Client: Which surface does this minibinder cover on the tellurite resistance protein TerB from Poseidonocella?

The target sequence is MGYERGAVPVGSLKALPQGEARLIRTLRMWCAGPDHQAEVWAEMCERLGGVRARQGLKQFEALVGLMIEHGRRPMMRHGVACDCVGADEAIFAHFVAAAASGDRDEAVLLASLLVRADLALHAVSSAELVGLMVMGEGGRTEAPDCAAPQAPHGATLH

The 65-residue starting binder is MENISIEKREEIFIKVFRRLNKIAKRLAKESGFHPDEWTDYYQEILENIIEYISDSFLRYLIKKD

Co-folded model of the target and the binder:
Amino acid sequence: MGYERGAVPVGSLKALPQGEARLIRTLRMWCAGPDHQAEVWAEMCERLGGVRARQGLKQFEALVGLMIEHGRRPMMRHGVACDCVGADEAIFAHFVAAAASGDRDEAVLLASLLVRADLALHAVSSAELVGLMVMGEGGRTEAPDCAAPQAPHGATLH
Amino acid sequence: MENISIEKREEIFIKVFRRLNKIAKRLAKESGFHPDEWTDYYQEILENIIEYISDSFLRYLIKKD
């Protein structure tokens, strides 16, 4: 069966942009069960606040559900603690990144690799919001006027 | 309305394949991916789904600017 090729390691989470790496970790955790889903919720609440976290998680859940129920093949994932990026995870992350950046044509092409073609536009619409809520935003709300260097998310404090 | 000629389907397929290869190479460069294996996976996926891509979706791709 060719589904294991979707798990072929193609790179490292540490080499990805922080937003794409977060998206892949979020996908892994979401699919790993209720305890990890609670961790996703807690991280989103801490980063976004409760209202935006609910909105983002709702959209993320809808997108993942679409991929599972109407995907062309089972989407392969690496484990929650793994540093490797699988081929399917890379396609998913780039798909969401393209949608969030407004490159709709690229997003539609990538979506067509993941879901049935007649659902690709719907998947892109969901991914636009997921990308904004899960991948983006950064921690600039805490220090709008300071010019100090800020590492993405990991260095930002409440 | 789903009468796309074989020649037109092949033309769209080549365009989609070329764009996906460019994306795969860009991602490999940005992320340190292995470009040959990565590009081969994209090609395998596209070849496997070409029979199931509807004419409606292909017409949508044709209408894009």
């Amino acid at each position: 069966m060719g589904y294991e090729r979707g798990a072929v390691p193609v790179g490292s989470l540490k080499a990805l942009p922080q937003g794409e790496a977060r998206l892949i970790r979020t996908l892994r955790m979401w699919c790993a069960g209720p305890d990890h889903q609670a961790e996703v919720w807690a991280e989103m609440c801490e980063r976004l606040g409760g209202v935006r976290a609910r909105q983002g998680l709702k959209q993320f859940e809808a997108l993942v559900g679409l991929m599972i129920e109407h995907g062309r093949r089972p989407m392969m994932r690496h484990g929650v603690a793994c540093d490797c990026v699988g081929a399917d995870e890379a396609i998913f992350a780039h798909f969401v990144a393209a949608a969030a950046s407004g490159d709709r044509d690229e997003a539609v092409l990538l979506a067509s690799l993941l879901v049935r073609a007649d659902l690709a536009l719907h998947a892109v619409s969901s991914a636009e919001l997921v990308g904004l809520m899960v991948m983006g935003e950064g921690g600039r709300t805490e220090a709008p006027d300071c010019a100090a260097p800020q590492a993405p998310h990991g260095a930002t404090l409440h | 309305m789903e009468n796309i000629s074989i020649e037109k389907r092949e033309e769209i397929f080549i365009k989609v394949f070329r764009r996906l290869n460019k994306i795969a190479k860009r991602l490999a460069k940005e992320s340190g991916f292995h470009p040959d294996e990565w590009t081969d996976y994209y090609q395998e996926i596209l070849e496997n789904i070409i029979e199931y891509i509807s004419d409606s979706f292909l017409r949508y791709l044709i209408k894009k600017d």

Consultant: The site spans several helices, with neighbouring loops and short strands, and mixes hydrophobic and charged side chains. Every structure and outcome here is predicted, with no binding measurements involved.

Client: Swaps always refer to the binder, and each mutant is compared with the running best, initially the starting design. What does R26Q+E30R, in helix 1, do to affinity?

Consultant: The start has no reliable pose, so neither residue has assignable contacts. The pair lowers predicted affinity. The mutant cannot be placed confidently either, leaving no structural explanation.

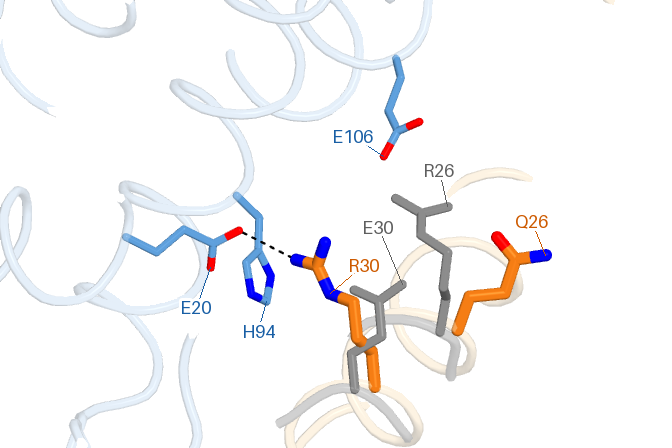
R26Q+E30R is shown with target E20, H94 and E106, with old side chains gray, new ones orange and target residues blue. Only one of the repeated predictions is pictured each time, with dashes for its possible hydrogen bonds; the discussion ignores those that don't recur across predictions.

Client: Imagine only S31R, also in helix 1 of that unplaced start. How would affinity compare?

Consultant: It is predicted to be higher, making this the running best. A confident pose emerges, with R31 lying against target L16 and P17 and forming a salt bridge to target E20. Arginine probably suits this spot because its long stem covers nonpolar surface while its tip reaches the acid.

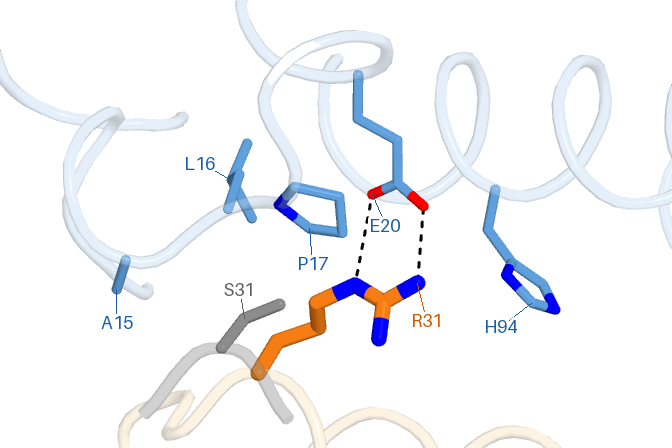
S31R is shown with target L16, P17 and E20.

Client: Predict the effect of L27R+G32F on complex formation.

Consultant: L27, in helix 1, rests on target H94, and loop residue G32 grazes target V10. Complex formation is predicted to be disfavoured, and the pose becomes uncertain. Either the added charge or the bulk in the loop could be responsible.

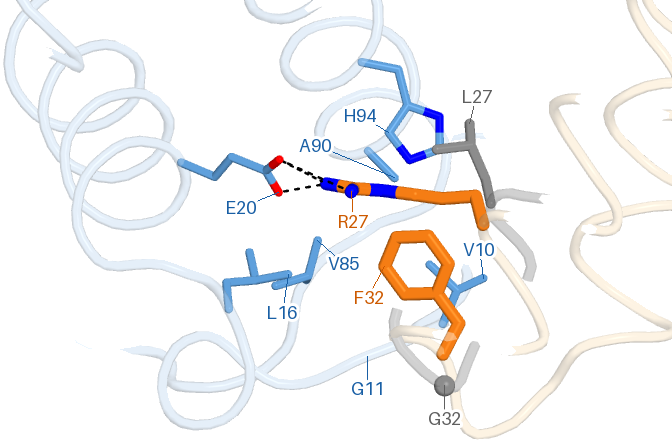
L27R+G32F is shown with target V10, G11 and H94.

Client: Weaker or stronger with G32A alone, at that glancing contact with target V10?

Consultant: Weaker in the prediction, again without a dependable pose. Since even a methyl group is unwelcome, the loop may need a backbone shape that glycine adopts easily, or lack room for a side chain.

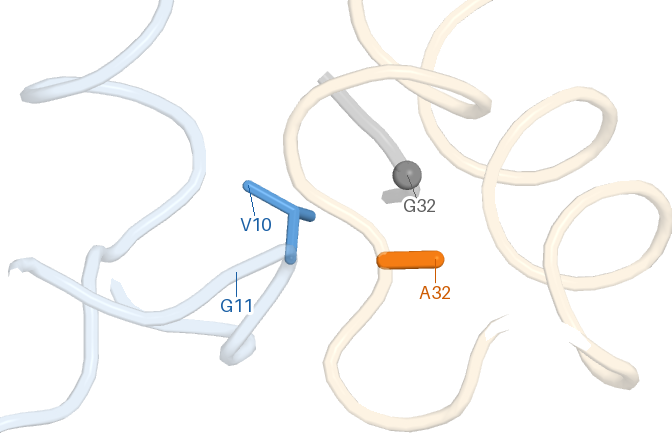
G32A is shown with target V10 and G11.

Client: Would you expect E37L+I45T, in helix 2, to destabilise the complex?

Consultant: E37 touches target V8, and I45 meets target R73 and L113. No, the complex is predicted to be stabilised, and both swaps carry forward. L37 keeps target V8, T45 keeps only target R73, and binder V16 gains target L109. Leucine plausibly suits a valine neighbour better than glutamate does, but neither swap is isolated.

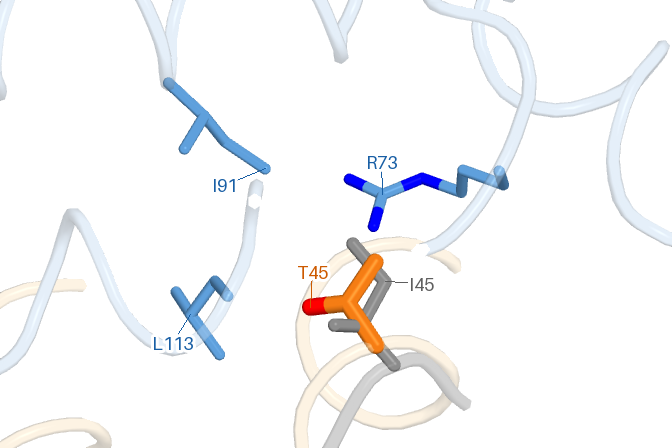
I45T is shown with target R73, I91 and L113.

Client: Tell me what R31T does to affinity.

Consultant: R31 holds target L16, P17 and E20. The swap lowers predicted affinity sharply. Threonine only brushes target A15 and L16, and the salt bridge disappears. Binder F33 gains contacts, but binder R26 loses its hydrogen bond to target H94, and binder Y41 loses packing against target A87 and D88. Length and charge both seem to matter here.

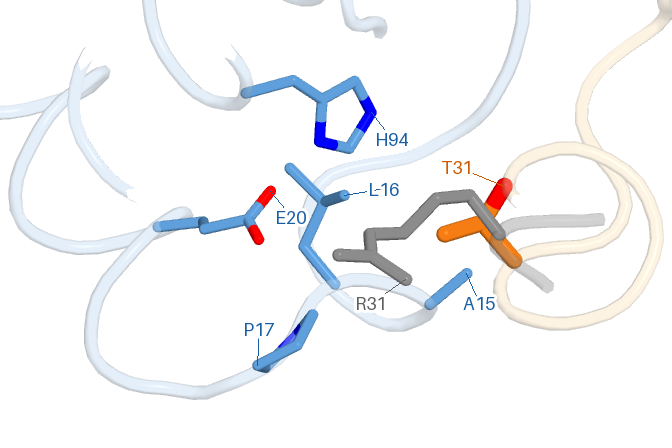
R31T is shown with target A15, L16, P17 and E20.

Client: Imagine the running best with just F33W+L46V. How does it compare?

Consultant: Loop residue F33 nestles among target V10, L16 and A90, while L46, in helix 2, skims target L113. Predicted affinity is much lower. W33 keeps those partners and adds target G11, and V46 still skims target L113, which trades binder I49 for T45. These contacts do not explain so large a drop, though tryptophan may be too bulky.

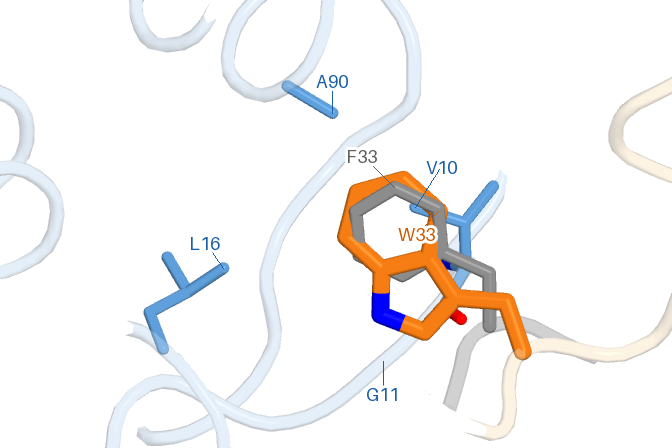
F33W is shown with target V10, G11, L16 and A90.

Client: What is the forecast for complex formation with F33I+L61K?

Consultant: F33 occupies that same hydrophobic patch, and L61, in helix 3, lightly touches target L109. Formation is predicted to be strongly disfavoured, with no trustworthy pose. Losing the aromatic ring, putting a charge beside leucine, or both could account for it.

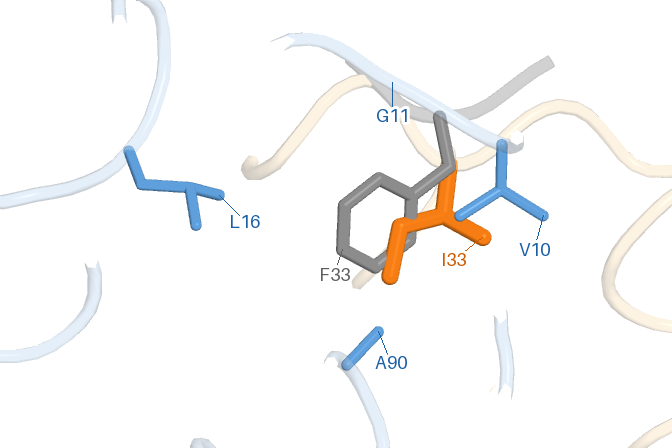
F33I, laid onto the earlier design's pose, is shown with target V10, L16 and A90.

Client: Weaker or stronger: the binder with R19K?

Consultant: R19, in helix 1, leans on target L109. Binding is expected to be weaker. Lysine preserves that contact and the charge, while binder T45 loses its packing against target R73. Positive charge alone is apparently not what this position needs.

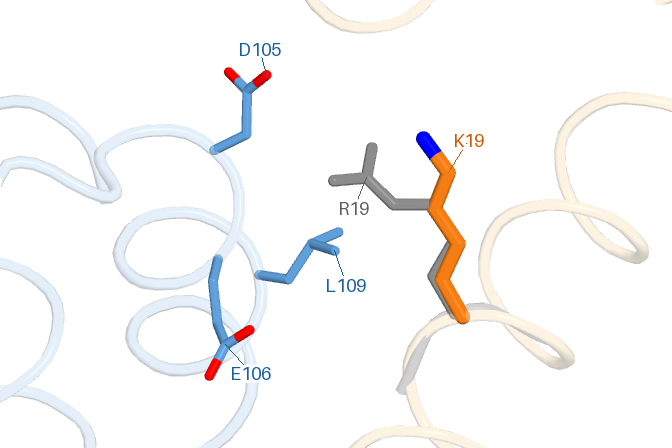
R19K is shown with target D105, E106 and L109.

Client: Would L27E+E44N destabilise the complex?

Consultant: L27 sits against target H94, and E44, in helix 2, forms a salt bridge with target R5. Yes, destabilisation is predicted. E27 hydrogen-bonds to the histidine but lies near target E106, a like charge. N44 still touches target R5, without the salt bridge. Either electrostatic change could outweigh the new hydrogen bonds, including one from binder Y42 to target H94.

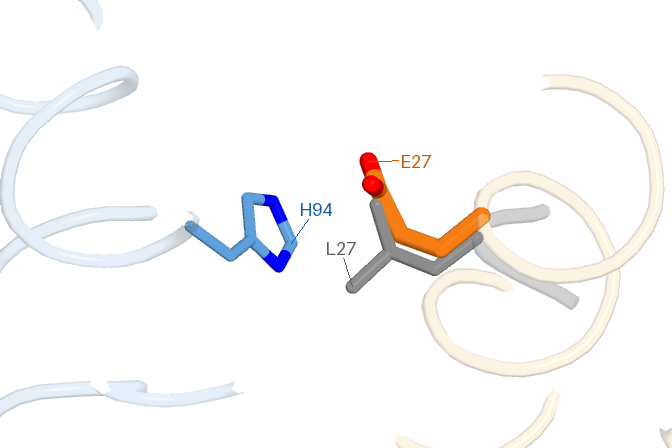
L27E is shown with target H94.

Client: What does L20I+S56L do to affinity?

Consultant: L20, in helix 1, contacts target L109 and L113, while S56, in helix 3, just reaches target D118. The pair lowers computed affinity. I20 retains both leucines, L56 finds no lasting partner, and binder Y41 and T45 lose packing against target D88 and R73, respectively. Isoleucine's branching may shift the fit, but the two effects cannot be separated.

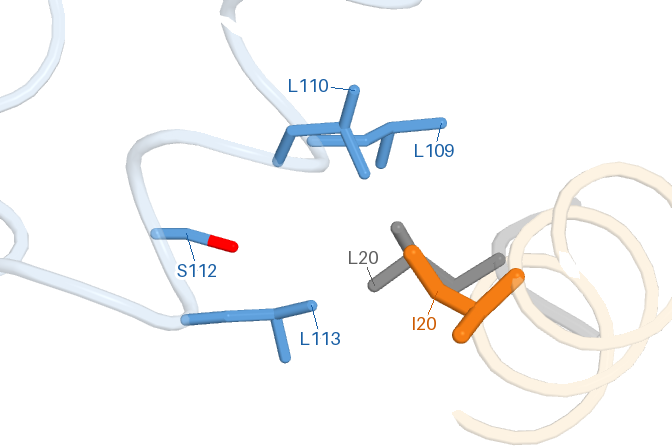
L20I is shown with target L109 and L113.

Client: Suppose the only difference is Y60M, in helix 3. How would affinity compare?

Consultant: Y60 hydrogen-bonds to target D105 and covers target V108 and L121. Modelled affinity is lower. Methionine keeps the hydrophobic contacts but loses the hydrogen bond, and binder R26 loses its bond to target H94. Tyrosine's hydroxyl, its ring, or both probably contribute.

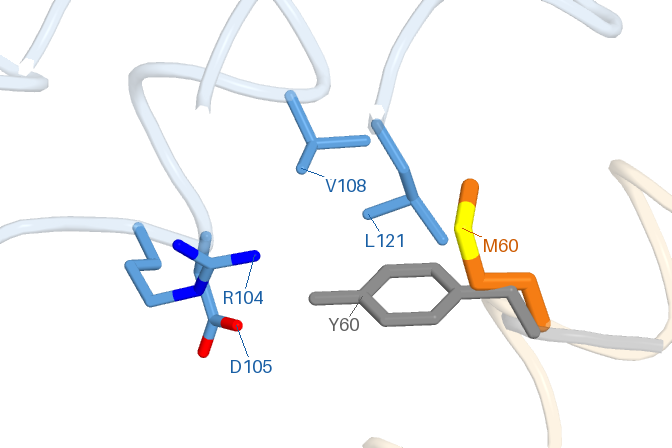
Y60M is shown with target D105, V108 and L121.

Client: Predict how L20F+L27T affects complex formation.

Consultant: L20 lies on target L109 and L113, and L27 on target H94. Formation is predicted to be disfavoured. Both replacements keep those partners, and T27 adds a hydrogen bond to the histidine. Elsewhere, some contacts form and others break, including binder R31's with target P17. The cause is unclear, though every mutant replacing either leucine has fared worse.

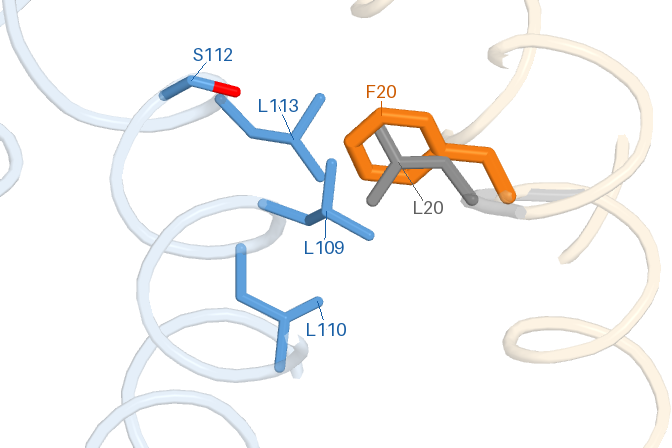
L20F is shown with target L109 and L113.

Client: Weaker or stronger with F33Y?

Consultant: F33 is the loop's contact with target V10, L16 and A90. Predicted binding is stronger, giving a new running best. Tyrosine keeps these partners and reaches target H94 with packing and a hydrogen bond, while binder R26 gives up its own bond there. A six-membered ring seems to fit, with the hydroxyl offering something tryptophan and isoleucine cannot.

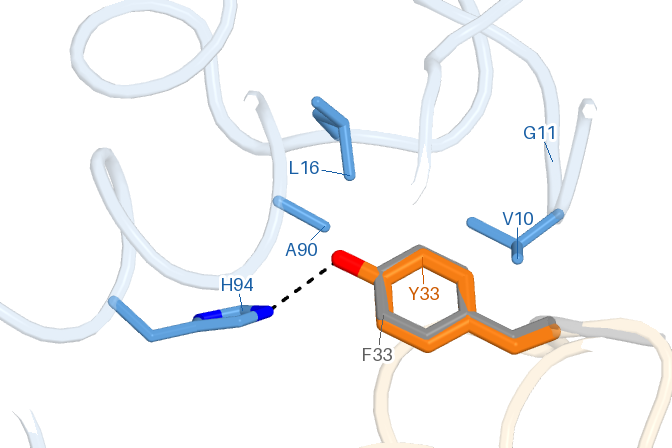
F33Y is shown with target V10, L16, A90 and H94.

Client: Do you expect W38I+N48D, in helix 2, to destabilise the complex?

Consultant: W38 spans target V10, A90 and I91, and N48 hardly reaches target R72. No, the modelled complex is stabilised, so both swaps stay. I38 touches only target V10, while D48 forms a salt bridge with target R73. Binder Y33 loses target H94 and gains target G11. The charge pairing may outweigh the lost packing, or the smaller side chain may let the binder settle better.

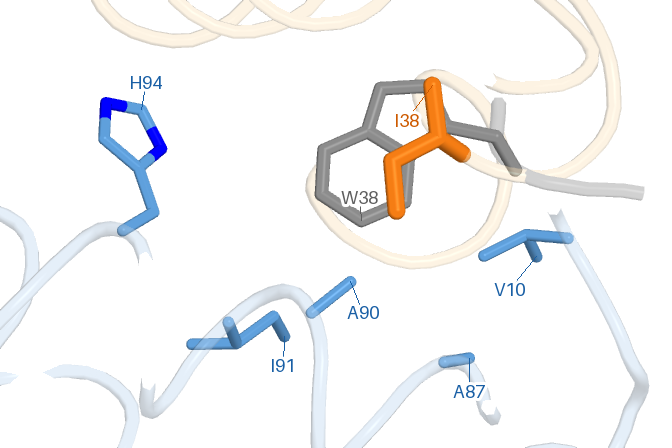
W38I is shown with target V10, A90 and I91.

Client: Tell me what R31N+I49Y does to affinity.

Consultant: R31 engages target L16, P17 and E20, and I49, in helix 2, touches target R72 and L113. The pair greatly lowers predicted affinity. N31 keeps target L16 but offers target E20 only a hydrogen bond. Y49 exchanges target L113 for S112, and binder Y42 loses target H94. The missing salt bridge echoes R31T, although I49Y may share the blame.

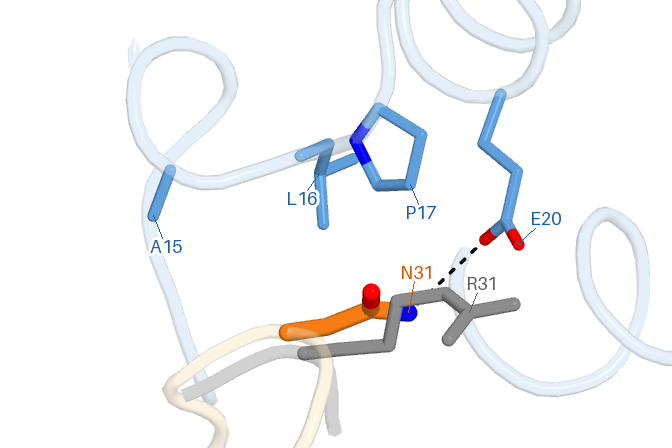
R31N is shown with target L16, P17 and E20.

Client: Imagine adding I14Q+R19W, both in helix 1. How would affinity compare?

Consultant: I14 has no persistent target contact. R19 touches target D105 and L109, and hydrogen-bonds to the aspartate's backbone. Affinity is predicted to be higher, and this becomes the running best. Q14 also lacks a steady partner, while W19 keeps both neighbours without the hydrogen bond. Its broad ring may cover them better than arginine or lysine, though Q14 could contribute indirectly.

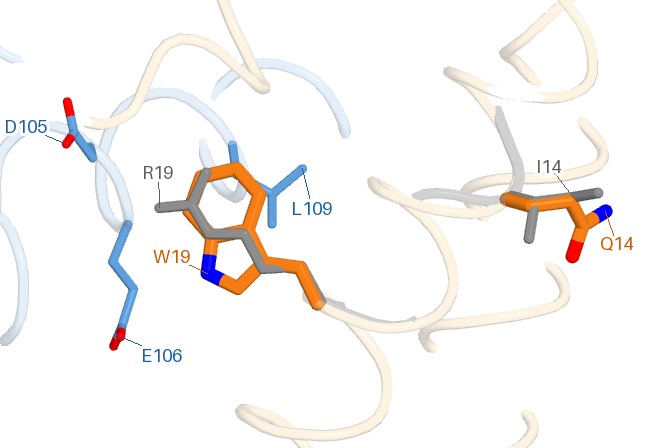
I14Q+R19W is shown with target D105, E106 and L109.

Client: What do you predict for complex formation with L37M+F57I?

Consultant: L37 rests on target V8, and F57, in helix 3, sits among target V108, S112, A117 and A120. Formation is predicted to be heavily disfavoured. M37 keeps its contact, but I57 merely grazes target S112. Leaving that patch uncovered is the likelier cause, though neither swap appears alone.

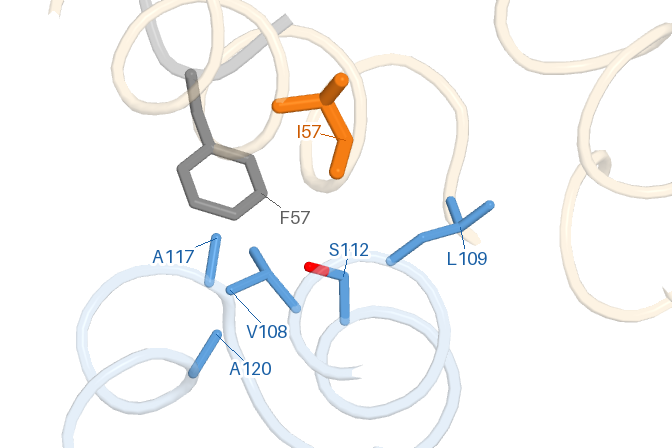
F57I is shown with target V108, S112, A117 and A120.

Client: Which design is best overall?

Consultant: The one carrying I14Q+R19W+S31R+F33Y+E37L+W38I+I45T+N48D. It has a confident modelled interface and is predicted to bind far better than the start.

Its sequence is MENISIEKREEIFQKVFRWLNKIAKRLAKERGYHPDLITDYYQETLEDIIEYISDSFLRYLIKKD

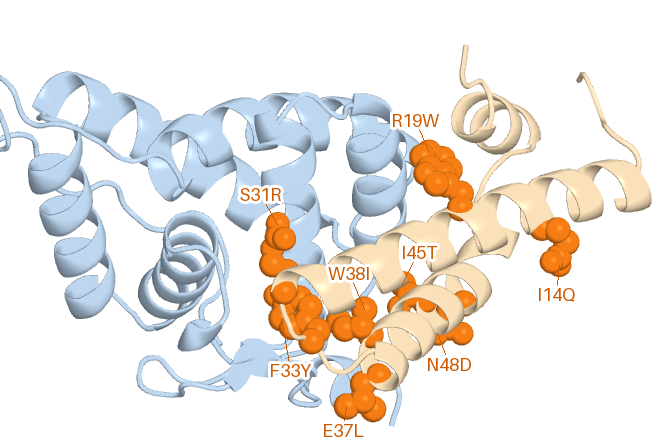
The whole final complex shows the target in pale blue and the binder in pale orange, with side chains that differ from the start as orange spheres.

Client: So what does this target want from a binder?

Consultant: The predictions favour arginine at binder position 31, reaching across target L16 and P17 to E20. Next come glycine at 32 and tyrosine at 33, whose ring meets target V10, L16 and A90. Single swaps support all three, as well as tyrosine at 60, against target V108 and L121.

Around target V108, L109 and L113, they favour hydrophobic cover from binder W19, L20, I49 and F57, with binder L27 on target H94 and binder L37 and I38 on target V8 and V10. That evidence comes largely from paired swaps.

Acids appear to suit the target's basic edge: in the final model, binder E44 and D48 both pair with target R5. Binder Y41 and T45 hydrogen-bond to target R73, and binder Y42 to target H94, though neither tyrosine is ever varied.

The predictions argue against short, neutral residues at 31 and side chains at 32. Less directly, they disfavour removing the rings at 33 or 57, tryptophan at 33, and an acid near target E106. An added hydrogen bond does not by itself ensure better predicted binding.